The starting design was a 63-residue minibinder that laid two helices against the glycine cleavage system H protein of Parasynechococcus marenigrum.

Target sequence: MAFEFPASFRFADSHEYANADGELVRVGISAFAVDQLGDIVFVDLPDVGDSLDKGATFGSVESVKAVEDMYAPVAGEVVQRNEAVLASPEELQNDPHGEGWLLVLRPSDPSQLEALMDAGTYGTKVNAG

Starting binder: LLEELKEEIEVLREIMAGYMEMMREAKKKAPNGRRPKRLFRIYLRVYFRYKPVKEEYERALAQ

All structures here were computed, and the outcomes reflect predictions rather than measured affinities.

The binder's first helix covered target F42 and L86, while its second lay over target V41 and V64. Around this hydrophobic patch, basic binder side chains paired with target D39, D44, E62 and E90. Each step mutated the working design, the best binder up to that point.

The first step, M20R+R24W, replaced a methionine lying against target F42 and P89 and an arginine hydrogen-bonded to the backbone of target V43 and L86. With these mutations, the binder was predicted to bind worse. No reliable placement emerged, so contacts could not explain the loss.

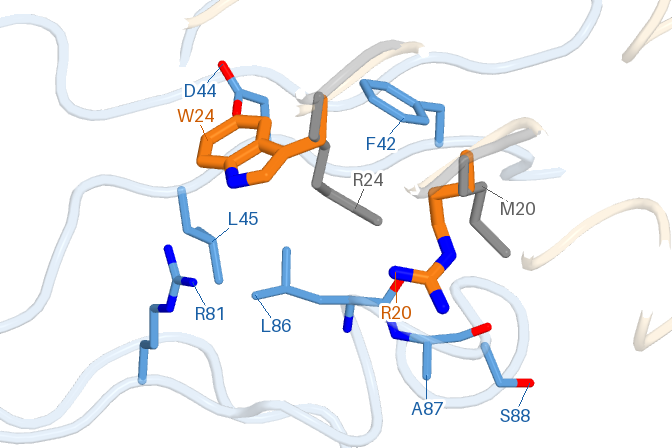
M20R+R24W overlaid on the earlier pose near target F42 and L86, with old side chains gray, new ones orange and target residues blue. These views use one predicted model apiece and draw its polar contacts as dashes; the text goes by what most predictions agree on, which may be fewer bonds.

G18P+M20R paired the same methionine replacement with a change at a first-helix glycine that had no lasting target contact. Affinity was estimated to be lower than the working design's. The pose was uncertain, but proline may have disrupted the helix, and arginine may have suited the hydrophobic patch poorly.

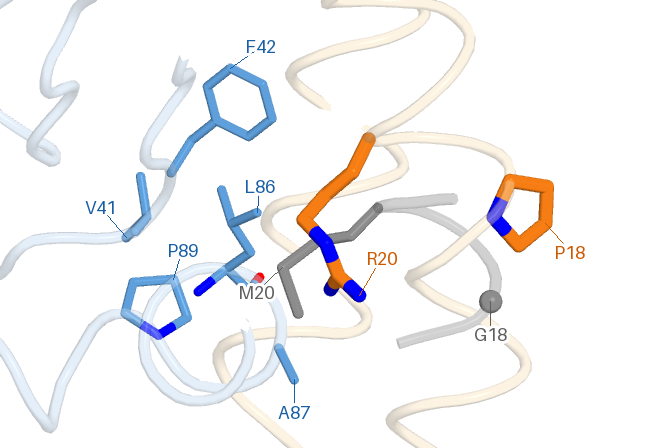
G18P+M20R, with target F42, L86 and P89.

F40N+L44F+K51L altered the second helix, where F40 and L44 touched target V41 and K51 paired with target D39. It was a large predicted loss for binding. Without a dependable model, the removal of an aromatic contact and a salt bridge remained only a plausible cause.

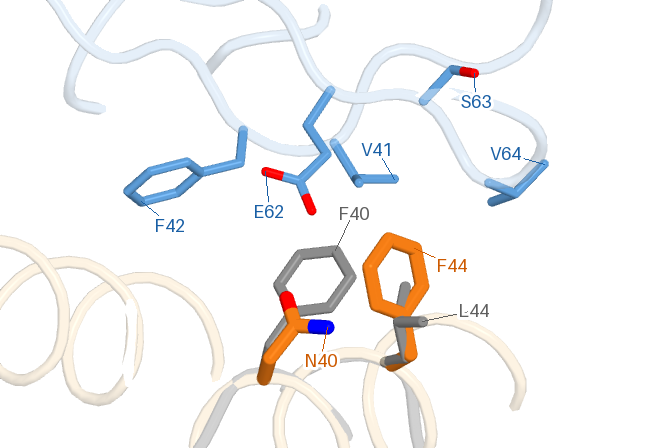
F40N and L44F overlaid on the earlier pose near target V41, E62 and V64.

M20A+F48L changed side chains resting on target F42 and V64, respectively. Next to the working design, this variant was expected to bind worse. Its position was unresolved, though smaller residues might have covered the patch less fully.

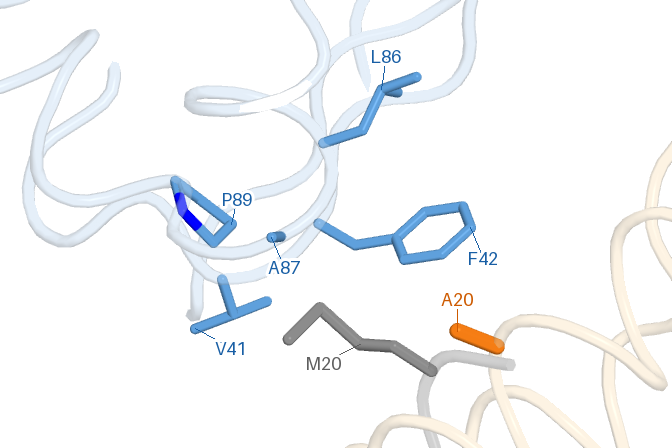
M20A beside target F42 and P89.

R13K+M20A combined the same alanine with a change to the arginine paired with target E90. The prediction was weakened binding, again without a settled pose. The recurrence of M20A suggested, without proof, that position 20 needed more than a methyl group. The starting sequence remained the working design.

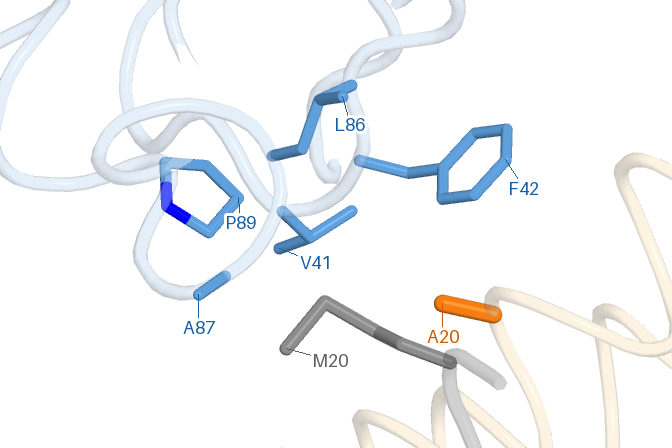
M20A among target F42, L86, A87 and P89.

In N32R+R34E+R41K+Y47W, only the tyrosine had steadily engaged the target, touching its D39, V41 and V64 and hydrogen-bonding to that aspartate. So mutated, the binder was predicted to bind better, and it became the working design. W47 kept those neighbours without the hydrogen bond, while binder K28 gained a salt bridge to target D47 and binder K51 lost its packing against target D39. The broader indole may have covered the valines better, although no mutation was isolated.

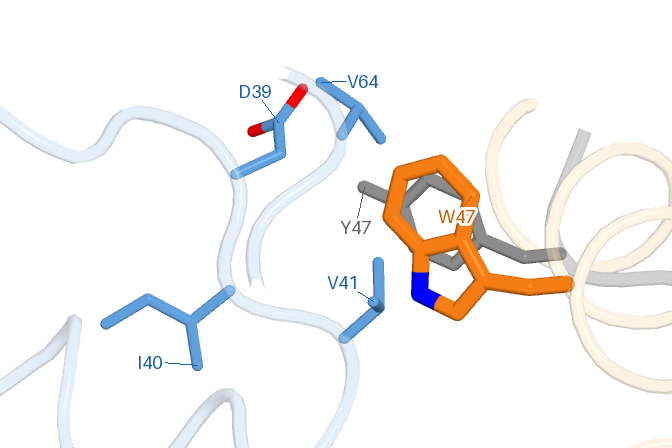
Y47W beside target D39, V41 and V64.

F40A+Y43R+L44F+Y50F replaced residues clustered on target V41, including Y43, which hydrogen-bonded to its backbone, along with a tyrosine bonded to target E90. Estimated affinity fell far below the working design's. The variant could not be placed reliably; dismantling the aromatic cover of target V41 was one likely cause.

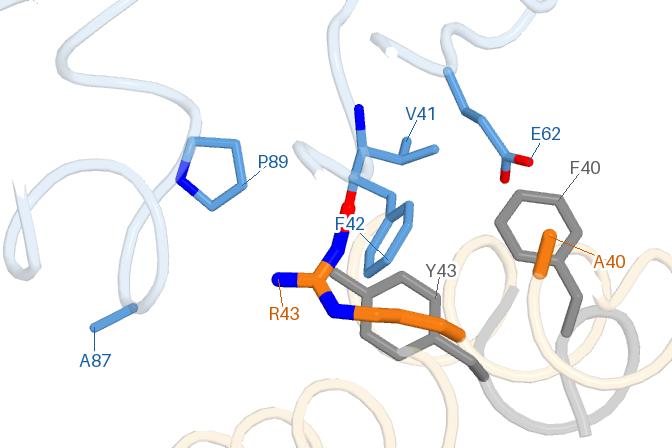
F40A and Y43R near target V41, F42 and E62.

M20Q+Y50W changed the methionine against target F42, A87 and P89 and the tyrosine bonded to target E90. This was a predicted gain for binding, and both mutations were carried forward. Q20 still touched target F42 and added hydrogen bonds to the backbone of target L86 and A87, while W50 lay against target E90 without bonding to it. Binder R13 also reached the backbone of target A87, and binder K54 lost its bridge to target E90. Glutamine plausibly combined methionine's reach with an amide suited to exposed backbone, though tryptophan may have contributed.

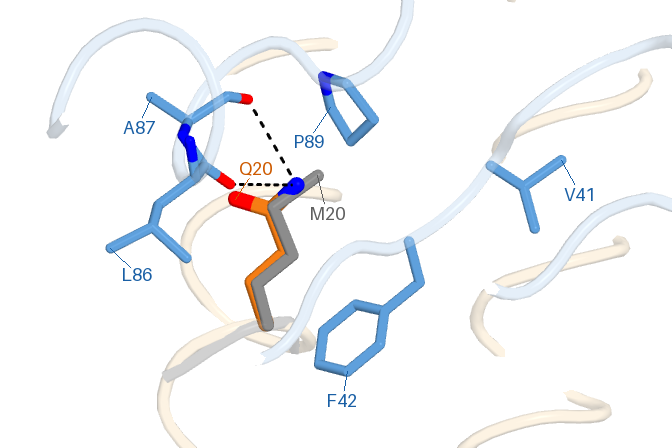
M20Q beside target F42, L86 and A87.

R13Q+R24S replaced one arginine engaging target A87, S88 and E90 and another spanning target F42, V43 and L86. Next to the working design, the variant was expected to bind far worse. Its arrangement was uncertain, but glutamine lacked the charge for a salt bridge, and serine was probably too short.

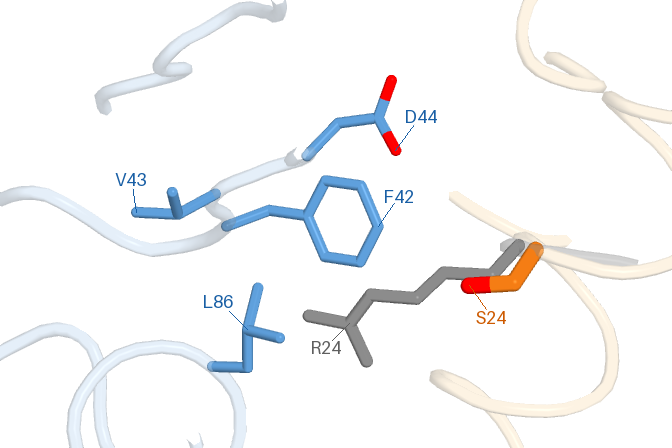
R24S near target F42, V43 and L86.

R35E+K54I changed an arginine paired with target E62 and D69 and a lysine that only grazed target E90. Predicted binding was about unchanged, and the mutations were not kept. Neither new residue held a steady contact, while binder K27 switched its salt bridge from target D44 to E62. That exchange may have compensated, suggesting that these peripheral charges were dispensable.

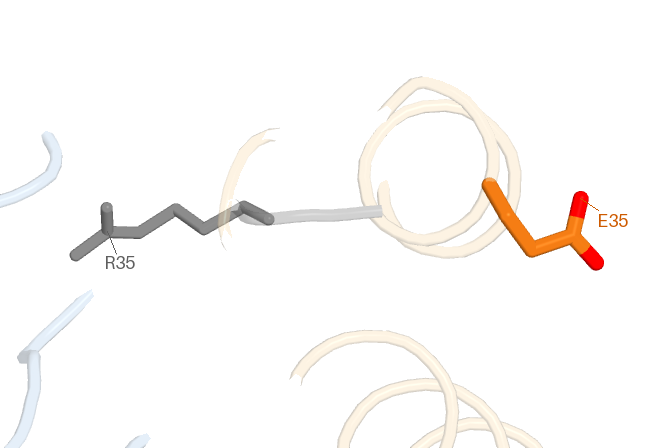
R35E with the old binder overlaid on the new pose and no target residue near enough to draw.

R13Y+K28H+R35Y+L44W replaced basic residues paired with target E90, D47, E62 and D69, plus the leucine on target V41. With these changes, the binder was predicted to bind far worse. No trustworthy pose resulted; reduced attraction to the acidic surface or crowding by tryptophan could have been responsible.

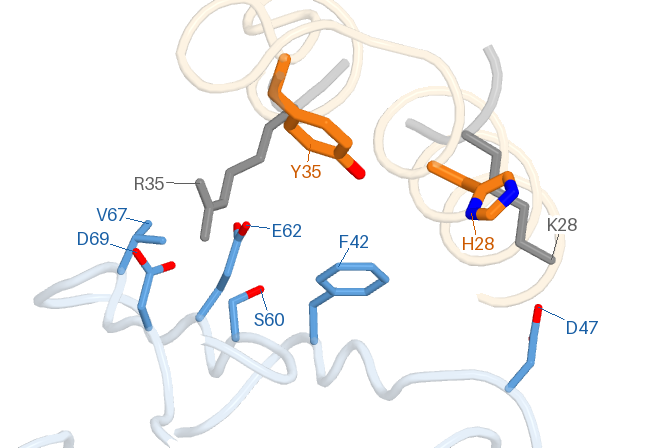
K28H and R35Y near target D47, E62 and D69.

R13E+K27R+W47Y altered the partners of target E90 and D44 and returned the ring over target V41 and V64 to tyrosine. Affinity was estimated to be far lower than the working design's. The geometry was unresolved, but a glutamate facing target E90 would probably have been repelled.

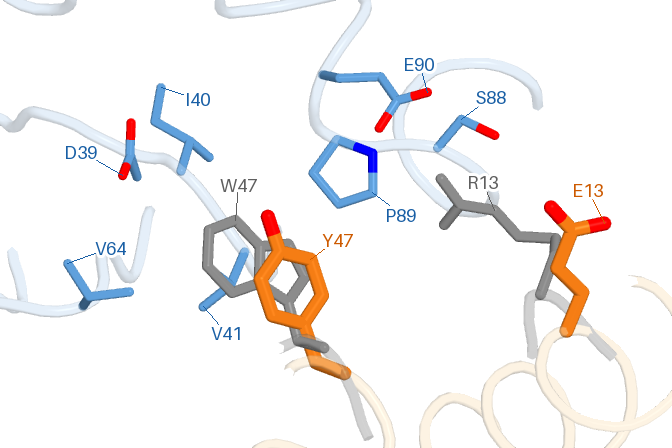
R13E and W47Y, with target D39, V41, V64 and E90.

R24E+L44V changed the arginine bonded to the backbone of target V43 and L86 and the leucine touching target V41. It was a large computed loss for binding, with no clear placement. Glutamate could not donate those hydrogen bonds and may have been repelled by target D44, while valine offered less reach.

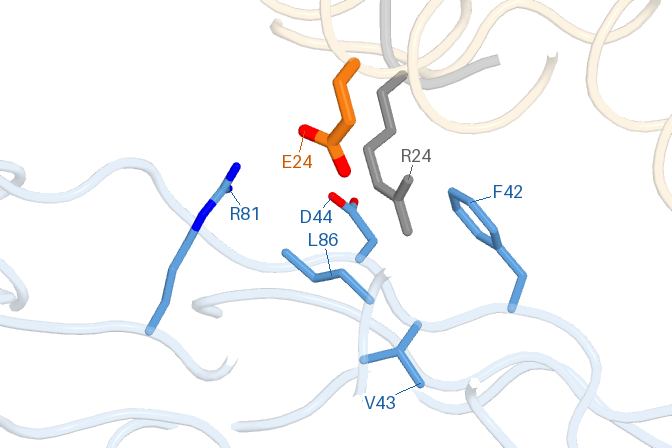
R24E near target V43, D44 and L86.

R24Y+K28Q+R35K+Y43F replaced that same arginine, the partners of target D47, E62 and D69, and the tyrosine bonded to target V41. The prediction was greatly weakened binding. No reliable contacts were available, but losing the Y43 hydroxyl may have left target backbone without a partner.

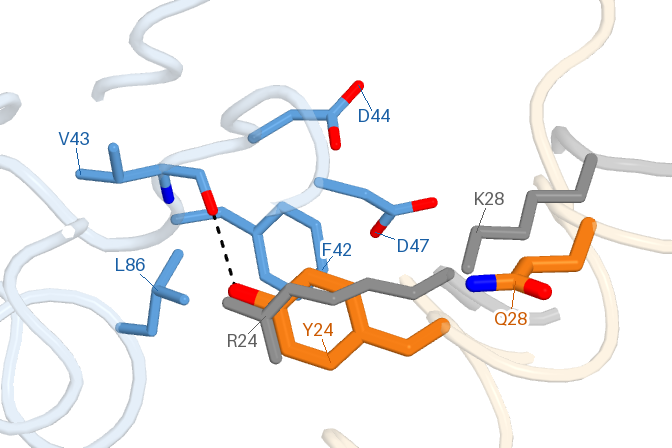
R24Y and K28Q near target F42, D44 and D47.

R13K+R24W+P36V changed the arginine at target A87, S88 and E90, the arginine at target F42, V43 and L86, and a proline without steady contact. Next to the working design, this variant was predicted to bind better, and it took over. K13 kept the bonds to target A87 and E90. W24 lay against target F42, D44 and L86 and hydrogen-bonded to the backbone of target V43. Binder K27 traded its bridge to target D44 for one to E62, and binder R32 paired with target D69.

The indole plausibly supplied a broad surface while preserving a hydrogen-bond donor, and removing proline may have steadied the second helix. R13K and R24W had each appeared in losing variants, so their value could not be judged apart from the surrounding sequence.

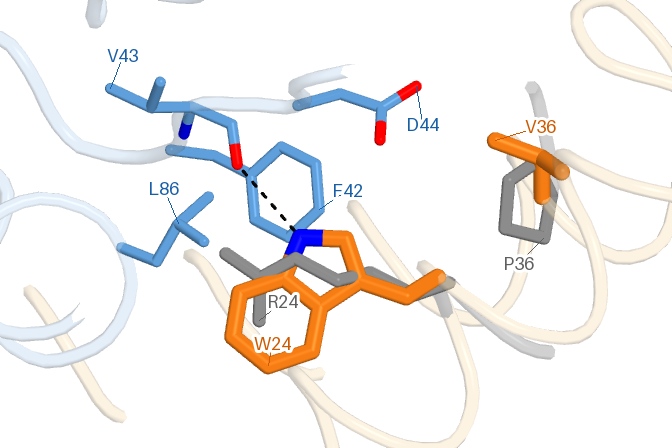
R24W and P36V, with target F42, V43, D44 and L86.

Q20F+K28Q+Y43F+F48Y changed residues bonded to the target backbone at L86, A87 and V41, together with the partners of target D47 and V64. So mutated, the binder was expected to bind far worse. Its pose was uncertain, but the phenylalanines could not reproduce the backbone hydrogen bonds, which probably contributed.

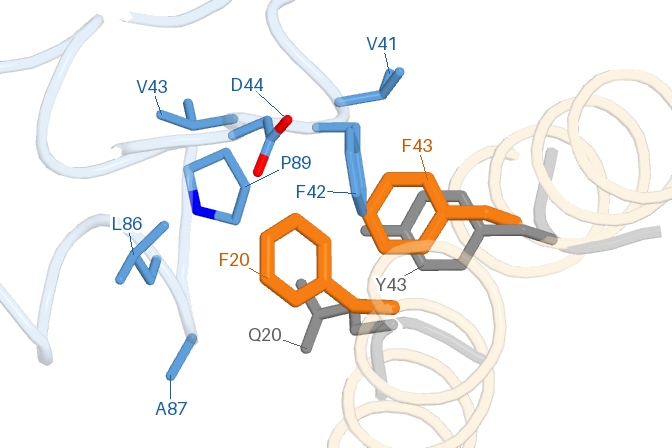
Q20F and Y43F overlaid on the earlier pose near target V41, F42, L86 and A87.

The best design overall carried R13K+Q20 in place of M20, together with R24W+N32R+R34E+P36V+R41K+Y47W+Y50W. Its interface was modelled with confidence, and it was predicted to bind far better than the start.

Final binder: LLEELKEEIEVLKEIMAGYQEMMWEAKKKAPRGERVKRLFKIYLRVWFRWKPVKEEYERALAQ

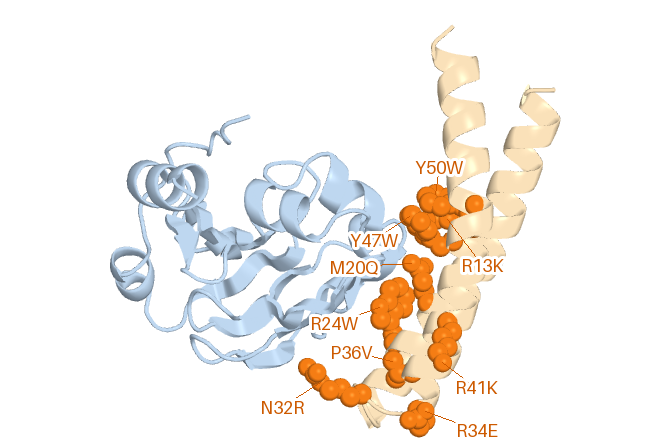
The final complex, with the target pale blue, the binder pale orange and side chains that differ from the start as orange spheres.

The predictions favored a binder that covered the hydrophobic patch while hydrogen-bonding to the backbone beside it. Around target F42, that meant an amide at binder position 20, methionine at 23 and tryptophan at 24. Over target V41 and V64, it meant binder F40, L44, W47 and F48, with a hydroxyl-bearing Y43. Basic residues at binder positions 13, 27, 28 and 32 matched the acidic rim, and binder W50 rested on target E90, whereas positions 35 and 54 tolerated change.

Because mutations came in groups, the cautions remained inferences. The predictions disfavored variants with acids at binder position 13 or 24, with alanine, arginine or phenylalanine at 20, with small residues at 40, or with replacements for Y43 or L44.